# Side-chain edits at a nanobody interface with ThiS

A lone phenylalanine, just ahead of a tail of glycines, marks the binding site on the bacterial sulfur carrier protein ThiS. Beside it, strands present a hydrophobic patch bordered by charged residues.

Target sequence: MVCVKVNGRQETLPENYTITQLLSQKELDASYVVVQLNFEIIERSLLSETILNEGDQLEILKFLGGG

Starting nanobody (VHH): EVQLVESGGRLVRTGGSLRLSCAASGDTDNIRLMGWFRQAPGKEREVVAEIILRFGRPWHADFVKGRFTISRDNAKNTVYLQMNSLKPEDTAVYYCAAADSSADNEYYTHWGQGTQVTVSS

Here is the predicted structure of the unmutated complex.
């Protein structure tokens, strides 16, 4: 299990967990969010291969009308 | 208090270009997201494009991809909609809208009065 901060709140996630898996767990559509990992924007095409590690800081920013 | 003022709407020919501007004034520090919406006569209002102001990160609806581009200025008080390859179907009143960064705020709370865009054949 790894501990990450998501939108300012600490969450415990399985090892080898991807950003795509986290978005799915939160019922968020990747096409309507922007993800910042450790102060860098992660391109949408890389979300499925980006693994979350202990101490990572993640911000998920949603578009509102794009649904 | 936030006020949004659109400008730039006018009559253009099919295939033409137009740039809309929306200036935000007042208590703008908490605005997270701005967008352009449009409403044609007899149709529901629809989202055209949105931009996350903090990063200048845009989203565009599929029906305008490749033709319209939302952007913002460096001061984060003005957003633009560059409209290229205009079609008669783009004829509508275009509205600027803004959403605050308040917790649990999931809708646009500030709206401009609209600017008319008319595309003739």
């Amino acid at each position: 299990m790894v501990c990450v901060k998501v939108n300012g709140r600490q969450e415990t996630l399985p090892e080898n967990y991807t950003i795509t898996q986290l978005l799915s767990q939160k019922e968020l559509d990747a096409s309507y969010v922007v993800v910042q990992l450790n102060f860098e924007i992660i391109e949408r095409s890389l979300l499925s291969e980006t693994i979350l590690n202990e101490g990572d800081q993640l911000e998920i920013l949603k578009f509102l009308g794009g649904g | 208090e936030v006020q949004l003022v659109e400008s730039g709407g006018r009559l253009v020919r099919t295939g033409g270009s137009l740039r809309l501007s929306c200036a935000a004034s007042g208590d703008t520090d908490n605005i997270r997201l701005m967008g352009w919406f449009r409403q044609a006569p007899g149709k529901e209002r629809e989202v055209v494009a949105e931009i996350i102001l903090r990063f200048g990160r845009p989203w565009h609806a599929d029906f305008v991809k490749g033709r319209f581009t939302i952007s913002r200025d460096n001061a984060k008080n003005t957003v633009y909609l560059q409209m290229n390859s205009l079609k008669p179907e783009d004829t509508a009143v275009y509205y600027c809208a803004a959403a605050d960064s308040s917790a649990d705020n999931e809708y646009y709370t500030h709206w401009g009065q609209g600017t008319q865009v008319t595309v003739s054949s």

Nothing here has been assayed; all structures and effects on binding are model predictions. Numbering is sequential along each chain, not by an antibody scheme, and residues belong to the binder unless marked as the target's. Each mutant is made from the running best, initially the starting nanobody, and compared with it.

## Thr50, Ser51 and Lys54

With threonine in place of Glu50, serine in place of Ile51 and lysine in place of Arg54, the mutant scores about level with the start, which is retained. These CDR2 edits give a different pose. Hydrogen bonds to the target's tail and a salt bridge to its Glu59 disappear, while Thr50 bonds to target Gln36. The tie therefore says little about the original pose.

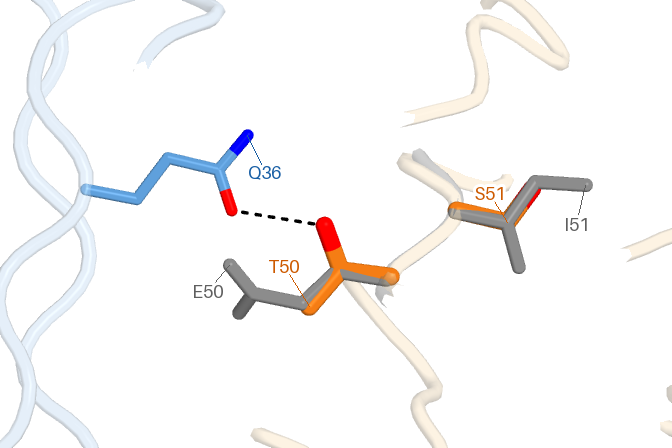
Thr50 and Ser51 with target Gln36, the old binder overlaid on the new pose, showing old side chains in gray, new in orange and target residues in blue. The close-ups each come from a single predicted structure, whose polar contacts are dashed; the description keeps to bonds found in a majority of the models.

## Asp33, Leu50 and Leu55

Aspartate in place of Leu33, leucine in place of Glu50 and leucine in place of Phe55 are predicted to be harmful. No reliable pose emerges. Leu33 in CDR1 ordinarily rests against target Phe63 and Leu64, where a charge is probably unwelcome, and leucine cannot reproduce Glu50's side-chain hydrogen bonds.

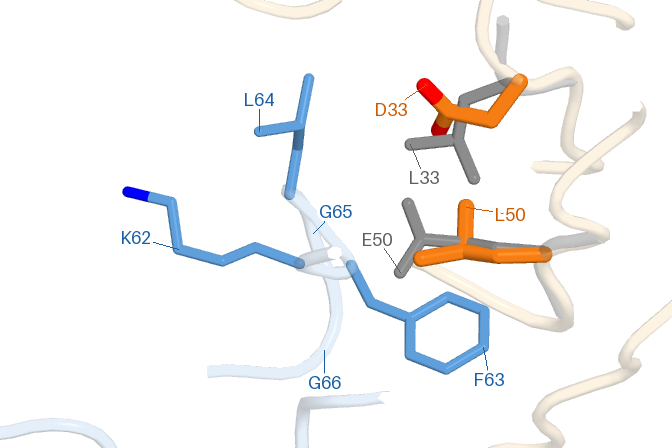
Leu50 and Asp33 overlaid on the earlier pose, with target Lys62 through Gly66.

## Met51, Asn56 and Glu57

Methionine in place of Ile51, asparagine in place of Gly56 and glutamate in place of Arg57 give a better predicted binder, which becomes the running best. In CDR2, Glu57 still touches target Val34, although the salt bridge to target Glu43 is gone. Met51 and Asn56 make no lasting contact. Arg54 gains packing against target Leu61, which may help, but the contacts do not clearly explain the gain.

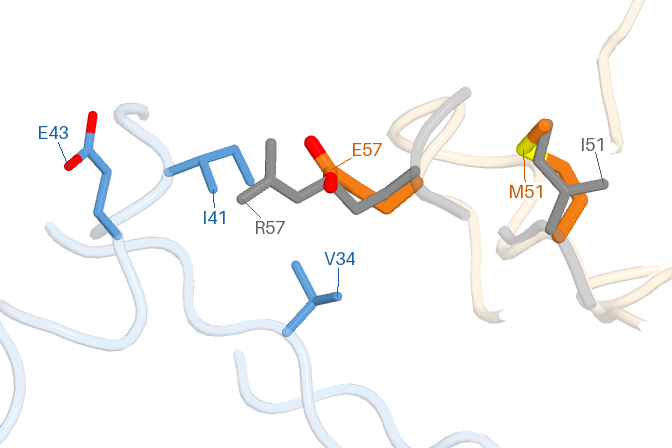
Glu57 and Met51 with target Val34, Ile41 and Glu43.

## Asp50, Val52 and Pro59

The mutant with aspartate in place of Glu50, valine in place of Ile52 and proline in place of Trp59 is predicted to bind far more weakly. Its placement is uncertain. In the running best's CDR2, Ile52 covers target Val34, Leu61 and Phe63, and Trp59 meets target Tyr32 and Phe63. Smaller residues plausibly leave this patch underpacked, and aspartate may fall short of the tail.

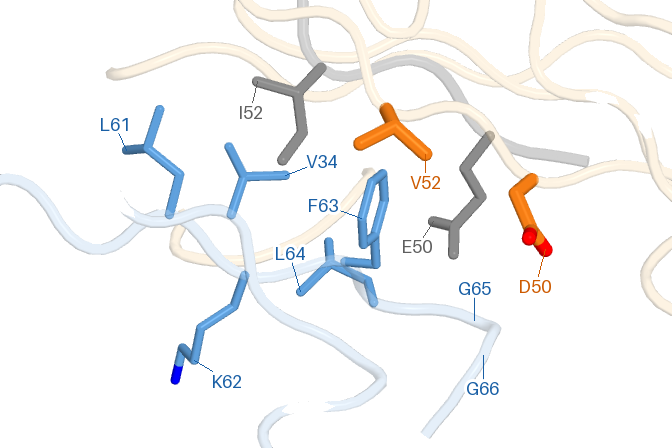
Asp50 and Val52 superimposed on the earlier pose, with target Val34 and Leu61 through Gly66.

## Phe33, Ser50 and Ser55

Phenylalanine in place of Leu33, serine in place of Glu50 and serine in place of Phe55 are predicted to destabilize the complex greatly. No pose is dependable. Serine seems too small to replace either Glu50's reach or the Phe55 ring, which extends from CDR2 over target Gln36, Ile41 and Leu61.

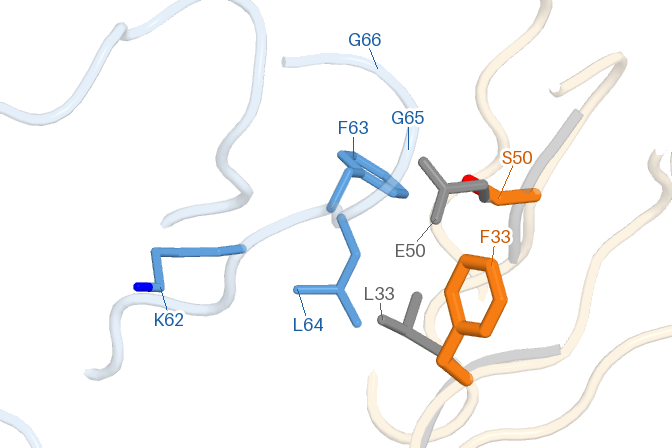
Ser50 and Phe33 overlaid on the earlier pose, with target Lys62 through Gly66.

## Gly32, Leu52 and Tyr54

With glycine in place of Arg32, leucine in place of Ile52 and tyrosine in place of Arg54, the mutant scores far below the running best. It cannot be placed reliably. The edits threaten the hydrogen bond from Arg32 in CDR1 to the backbone of target Lys62, reshape a central packing residue and remove the charge paired with target Glu59.

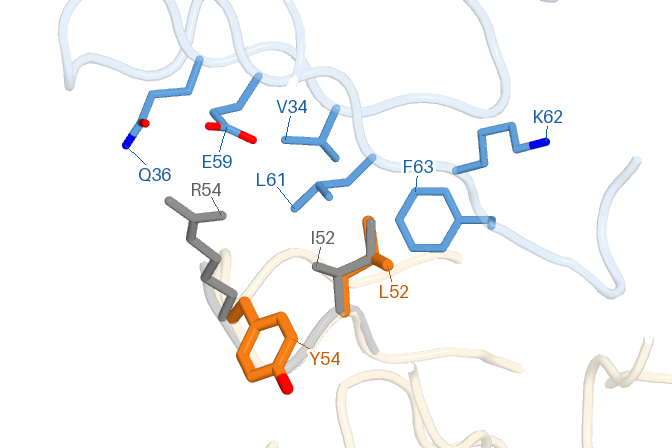
Leu52 and Tyr54 set on the earlier pose, with target Val34, Glu59, Leu61 and Phe63.

## Phe54, Tyr59 and Leu99

Phenylalanine in place of Arg54, tyrosine in place of Trp59 and leucine in place of Ala99 yield a poorer predicted binder. The pose is unresolved, but phenylalanine cannot form a salt bridge, and tyrosine offers less surface than tryptophan. Ala99 in CDR3 only grazes target Leu64, and the effect of enlarging it is unclear.

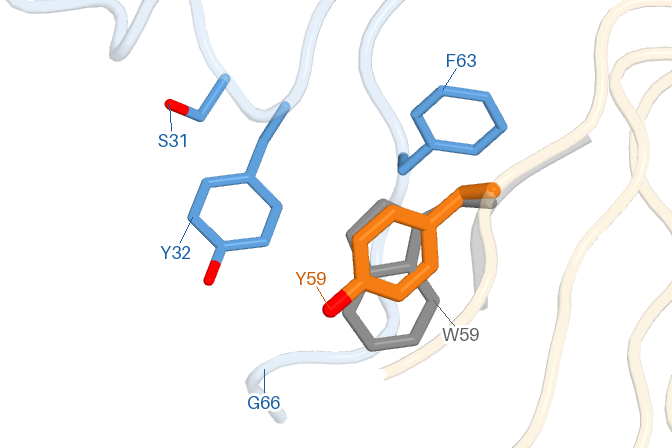
Tyrosine in place of Trp59, with target Ser31, Tyr32, Phe63 and Gly66.

## Tyr50, Asp55 and Lys57

Tyrosine in place of Glu50, aspartate in place of Phe55 and lysine in place of Glu57 are predicted to be very harmful. No convincing pose is found. A ring at position 50 may crowd the target's tail, while Asp55 would bring charge to a largely nonpolar surface.

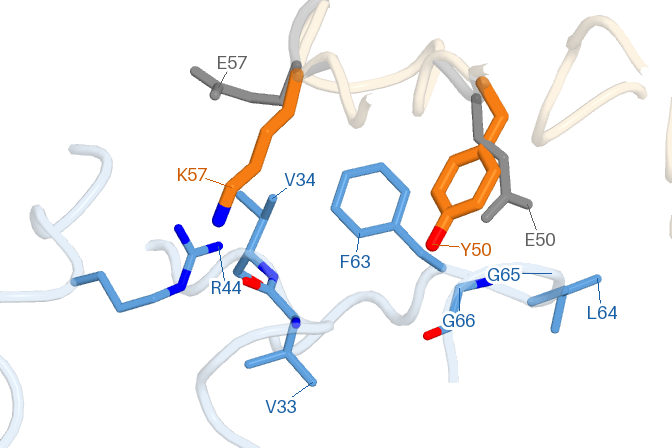
Tyr50 and Lys57 overlaid on the earlier pose, with target Val34, Arg44 and Phe63 through Gly66.

## Thr52, Val55 and Asp57

Carrying threonine in place of Ile52, valine in place of Phe55 and aspartate in place of Glu57, the mutant is a far poorer predicted binder. Its geometry is uncertain. All three side chains shrink, probably uncovering the hydrophobic surface around target Val34 and Leu61.

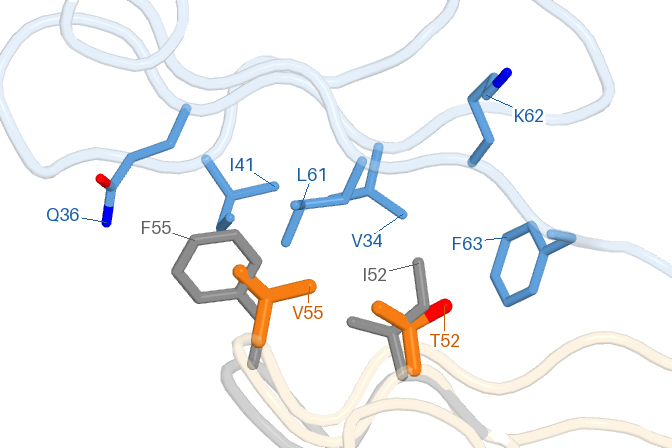
Thr52 and Val55 superimposed on the earlier pose, with target Val34, Gln36, Ile41 and Leu61 through Phe63.

## Tyr32, Lys54 and Glu107

With tyrosine in place of Arg32, lysine in place of Arg54 and glutamate in place of Tyr107, the mutant is predicted to bind more tightly and becomes the running best. Binder Tyr32 preserves the backbone bond to target Lys62 and adds packing against target Leu61. Lys54 keeps the salt bridge to target Glu59, and both it and Phe55 now pack there. In CDR3, Glu106 gains packing against target Lys62, while Glu107 only brushes target Leu64. Added packing with polar contacts intact is the likely benefit.

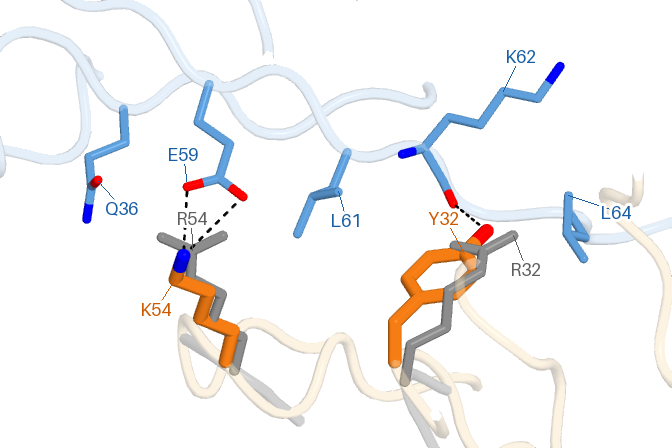
Lys54 and Tyr32 with target Gln36, Glu59, Leu61, Lys62 and Leu64.

## Lys57, Ala58 and Glu103

Lysine in place of Glu57, alanine in place of Pro58 and glutamate in place of Ala103 are predicted to be harmless, but are not carried forward. Lys57 still meets target Val34, suggesting that either charge can fit, and position 58 stays marginal. Glu103 in CDR3 forms a salt bridge to target Arg9 without a net gain.

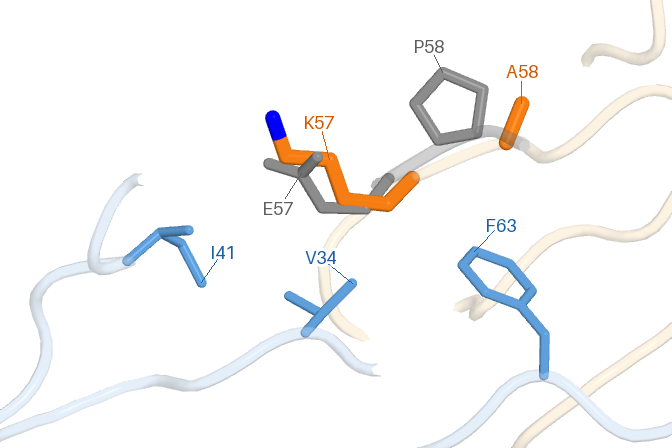
Lys57 and Ala58 with target Val34, Ile41 and Phe63.

## Arg32, Val52 and Asp106

The mutant with arginine in place of Tyr32, valine in place of Ile52 and aspartate in place of Glu106 scores far below the running best. Polar contacts survive, but position 32 stops packing against target Leu61, position 106 against target Lys62, and Lys54 and Phe55 against target Glu59. Lys54 leans on target Leu61 instead, and the smaller Val52 keeps its partners. A looser fit may account for the loss.

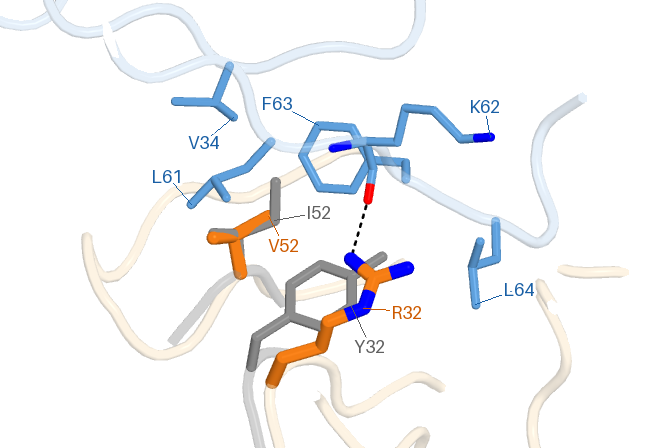
Val52 and Arg32 with target Val34 and Leu61 through Leu64.

## Glu103, Pro106 and Trp108

Glutamate in place of Ala103, proline in place of Glu106 and tryptophan in place of Tyr108 are predicted to stabilize the complex, and all three CDR3 edits join the running best. Pro106 gives up the salt bridge to target Lys62 but lies against both that residue and target Leu64. Trp108 keeps its contact with the same leucine and adds a hydrogen bond to the backbone of target Gly65. Glu103 makes no persistent contact, so the other two edits probably matter more.

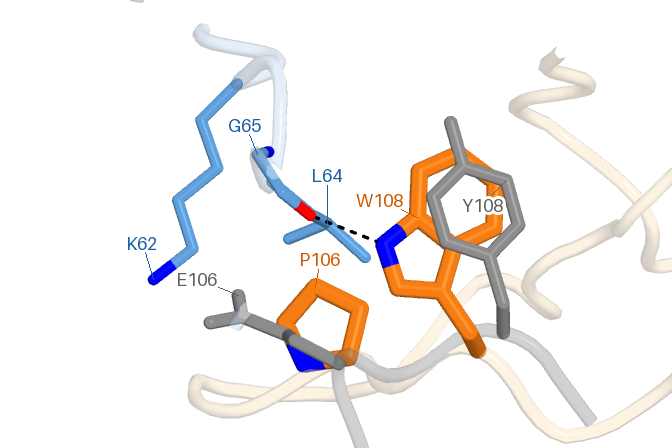
Pro106 and Trp108 with target Lys62, Leu64 and Gly65.

## Lys57, Asp106 and Tyr108

With lysine in place of Glu57, aspartate in place of Pro106 and tyrosine in place of Trp108, the mutant is predicted to bind more weakly. Asp106 restores the salt bridge to target Lys62, but this apparently cannot offset losing proline's contact with target Leu64 and tryptophan's bond to target Gly65.

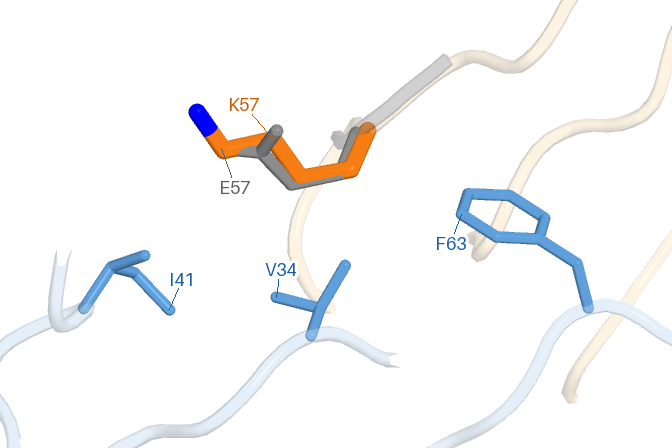
Lysine in place of Glu57, with target Val34, Ile41 and Phe63.

## Met50, Ser55 and Ile58

Methionine in place of Glu50, serine in place of Phe55 and isoleucine in place of Pro58 make a much poorer predicted binder. No trustworthy pose results. Methionine lacks the carboxylate that holds the target's tail, and serine probably forfeits most of Phe55's broad contact.

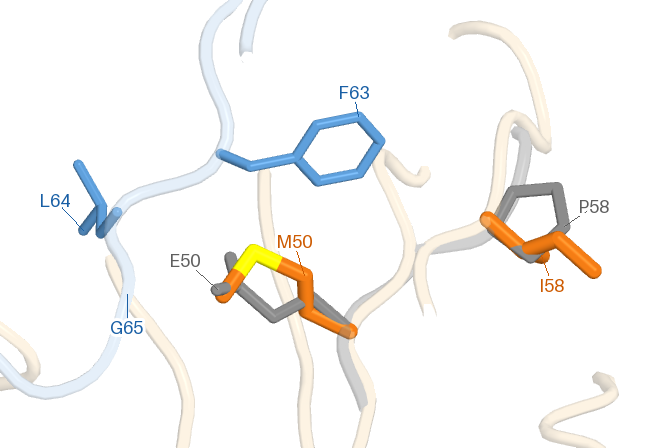
Met50 and Ile58 set on the earlier pose, with target Phe63, Leu64 and Gly65.

## Gly56, Lys57 and Tyr108

Glycine in place of Asn56, lysine in place of Glu57 and tyrosine in place of Trp108 are predicted to be strongly harmful. The pose becomes uncertain. Losing tryptophan's backbone bond may contribute, but each new residue appears in earlier designs with defined poses, and the contacts do not explain so large a drop.

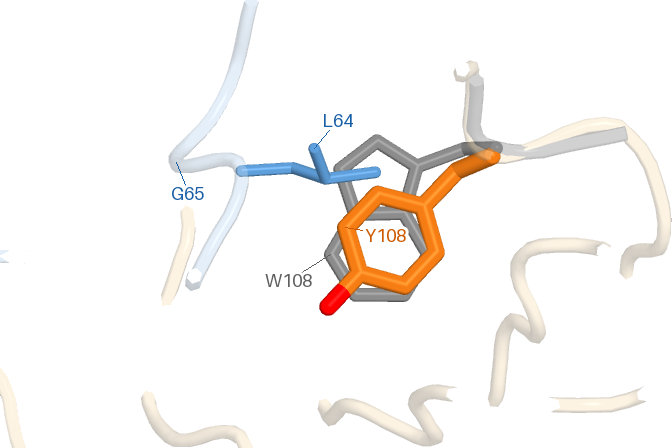
Tyr108 overlaid on the earlier pose, with target Leu64 and Gly65.

## Val33, Arg57 and Arg107

With valine in place of Leu33, arginine in place of Glu57 and arginine in place of Glu107, the mutant scores far below the running best. Arg57 regains the salt bridge to target Glu43, and Arg107 remains peripheral. However, the shorter Val33 misses target Phe63, while Lys54 and Pro106 lose packing against target Glu59 and Lys62, respectively. These losses seem to outweigh the charge pair.

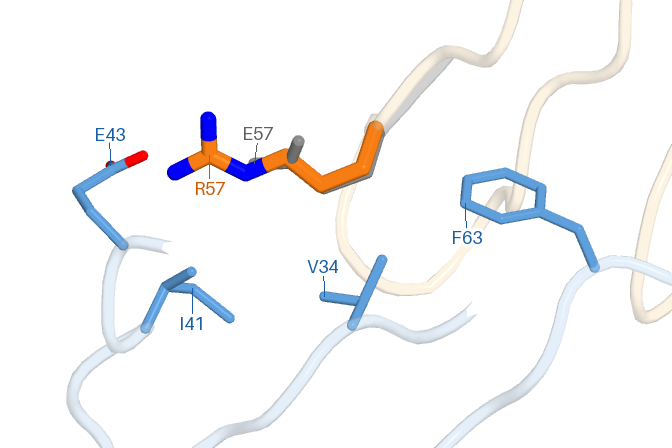
Arginine in place of Glu57, with target Val34, Ile41, Glu43 and Phe63.

## Arg54, Lys57 and Asp106

Arginine in place of Lys54, lysine in place of Glu57 and aspartate in place of Pro106 are predicted to destabilize the complex. Arg54 keeps the salt bridge to target Glu59, but neither it nor Phe55 packs there. Asp106 trades contact with target Leu64 for a salt bridge to target Lys62. Reduced packing is again a plausible cause.

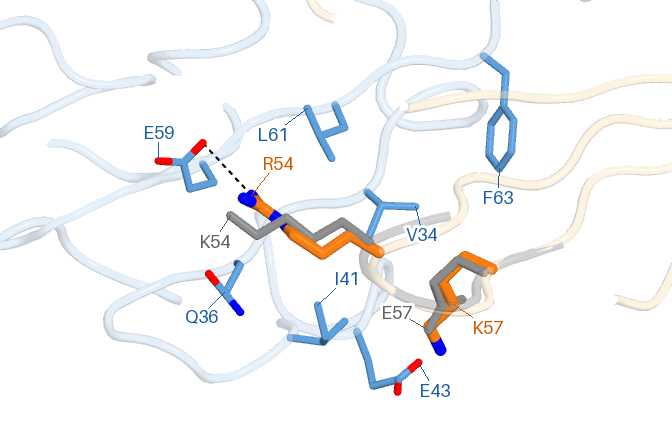
Lys57 and Arg54 with target Val34, Glu43, Glu59 and Leu61.

## What ThiS asks of a binder

The overall best is the mutant that introduces Glu103, Pro106 and Trp108, and it inherits Tyr32, Met51, Lys54, Asn56, Glu57 and Glu107. It is predicted to bind far more tightly than the start, with moderate confidence in its modelled interface.

Final sequence: EVQLVESGGRLVRTGGSLRLSCAASGDTDNIYLMGWFRQAPGKEREVVAEMILKFNEPWHADFVKGRFTISRDNAKNTVYLQMNSLKPEDTAVYYCAAADSSEDNPEWTHWGQGTQVTVSS

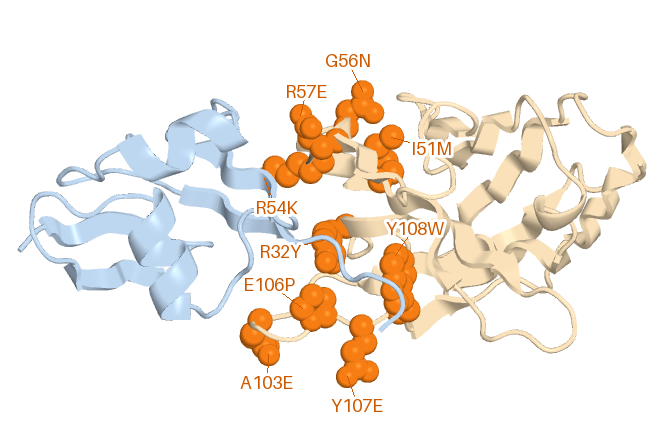
The final complex, with ThiS pale blue, the binder pale orange and side chains that differ from the start as orange spheres.

Because the edits come in groups, individual preferences are inferences. The predictions favor generous hydrophobic cover of target Val34, Leu61, Phe63 and Leu64, supplied by aliphatic Leu33 and Ile52, aromatic Tyr32, Phe55 and Trp59, and the compact ring of Pro106. They also favor hydrogen bonds to the tail's backbone from Glu50 and Trp108, with framework Phe37 and Val47 resting against the terminal glycines. At position 54, lysine provides both packing and a charge partner for target Glu59.

The predictions disfavor shrinking the hydrophobic residues or making them polar, and every mutant lacking Glu50 has an altered or unreliable pose. Salt bridges to target Glu43 or Lys62 appear not to be worth pursuing at the expense of close packing.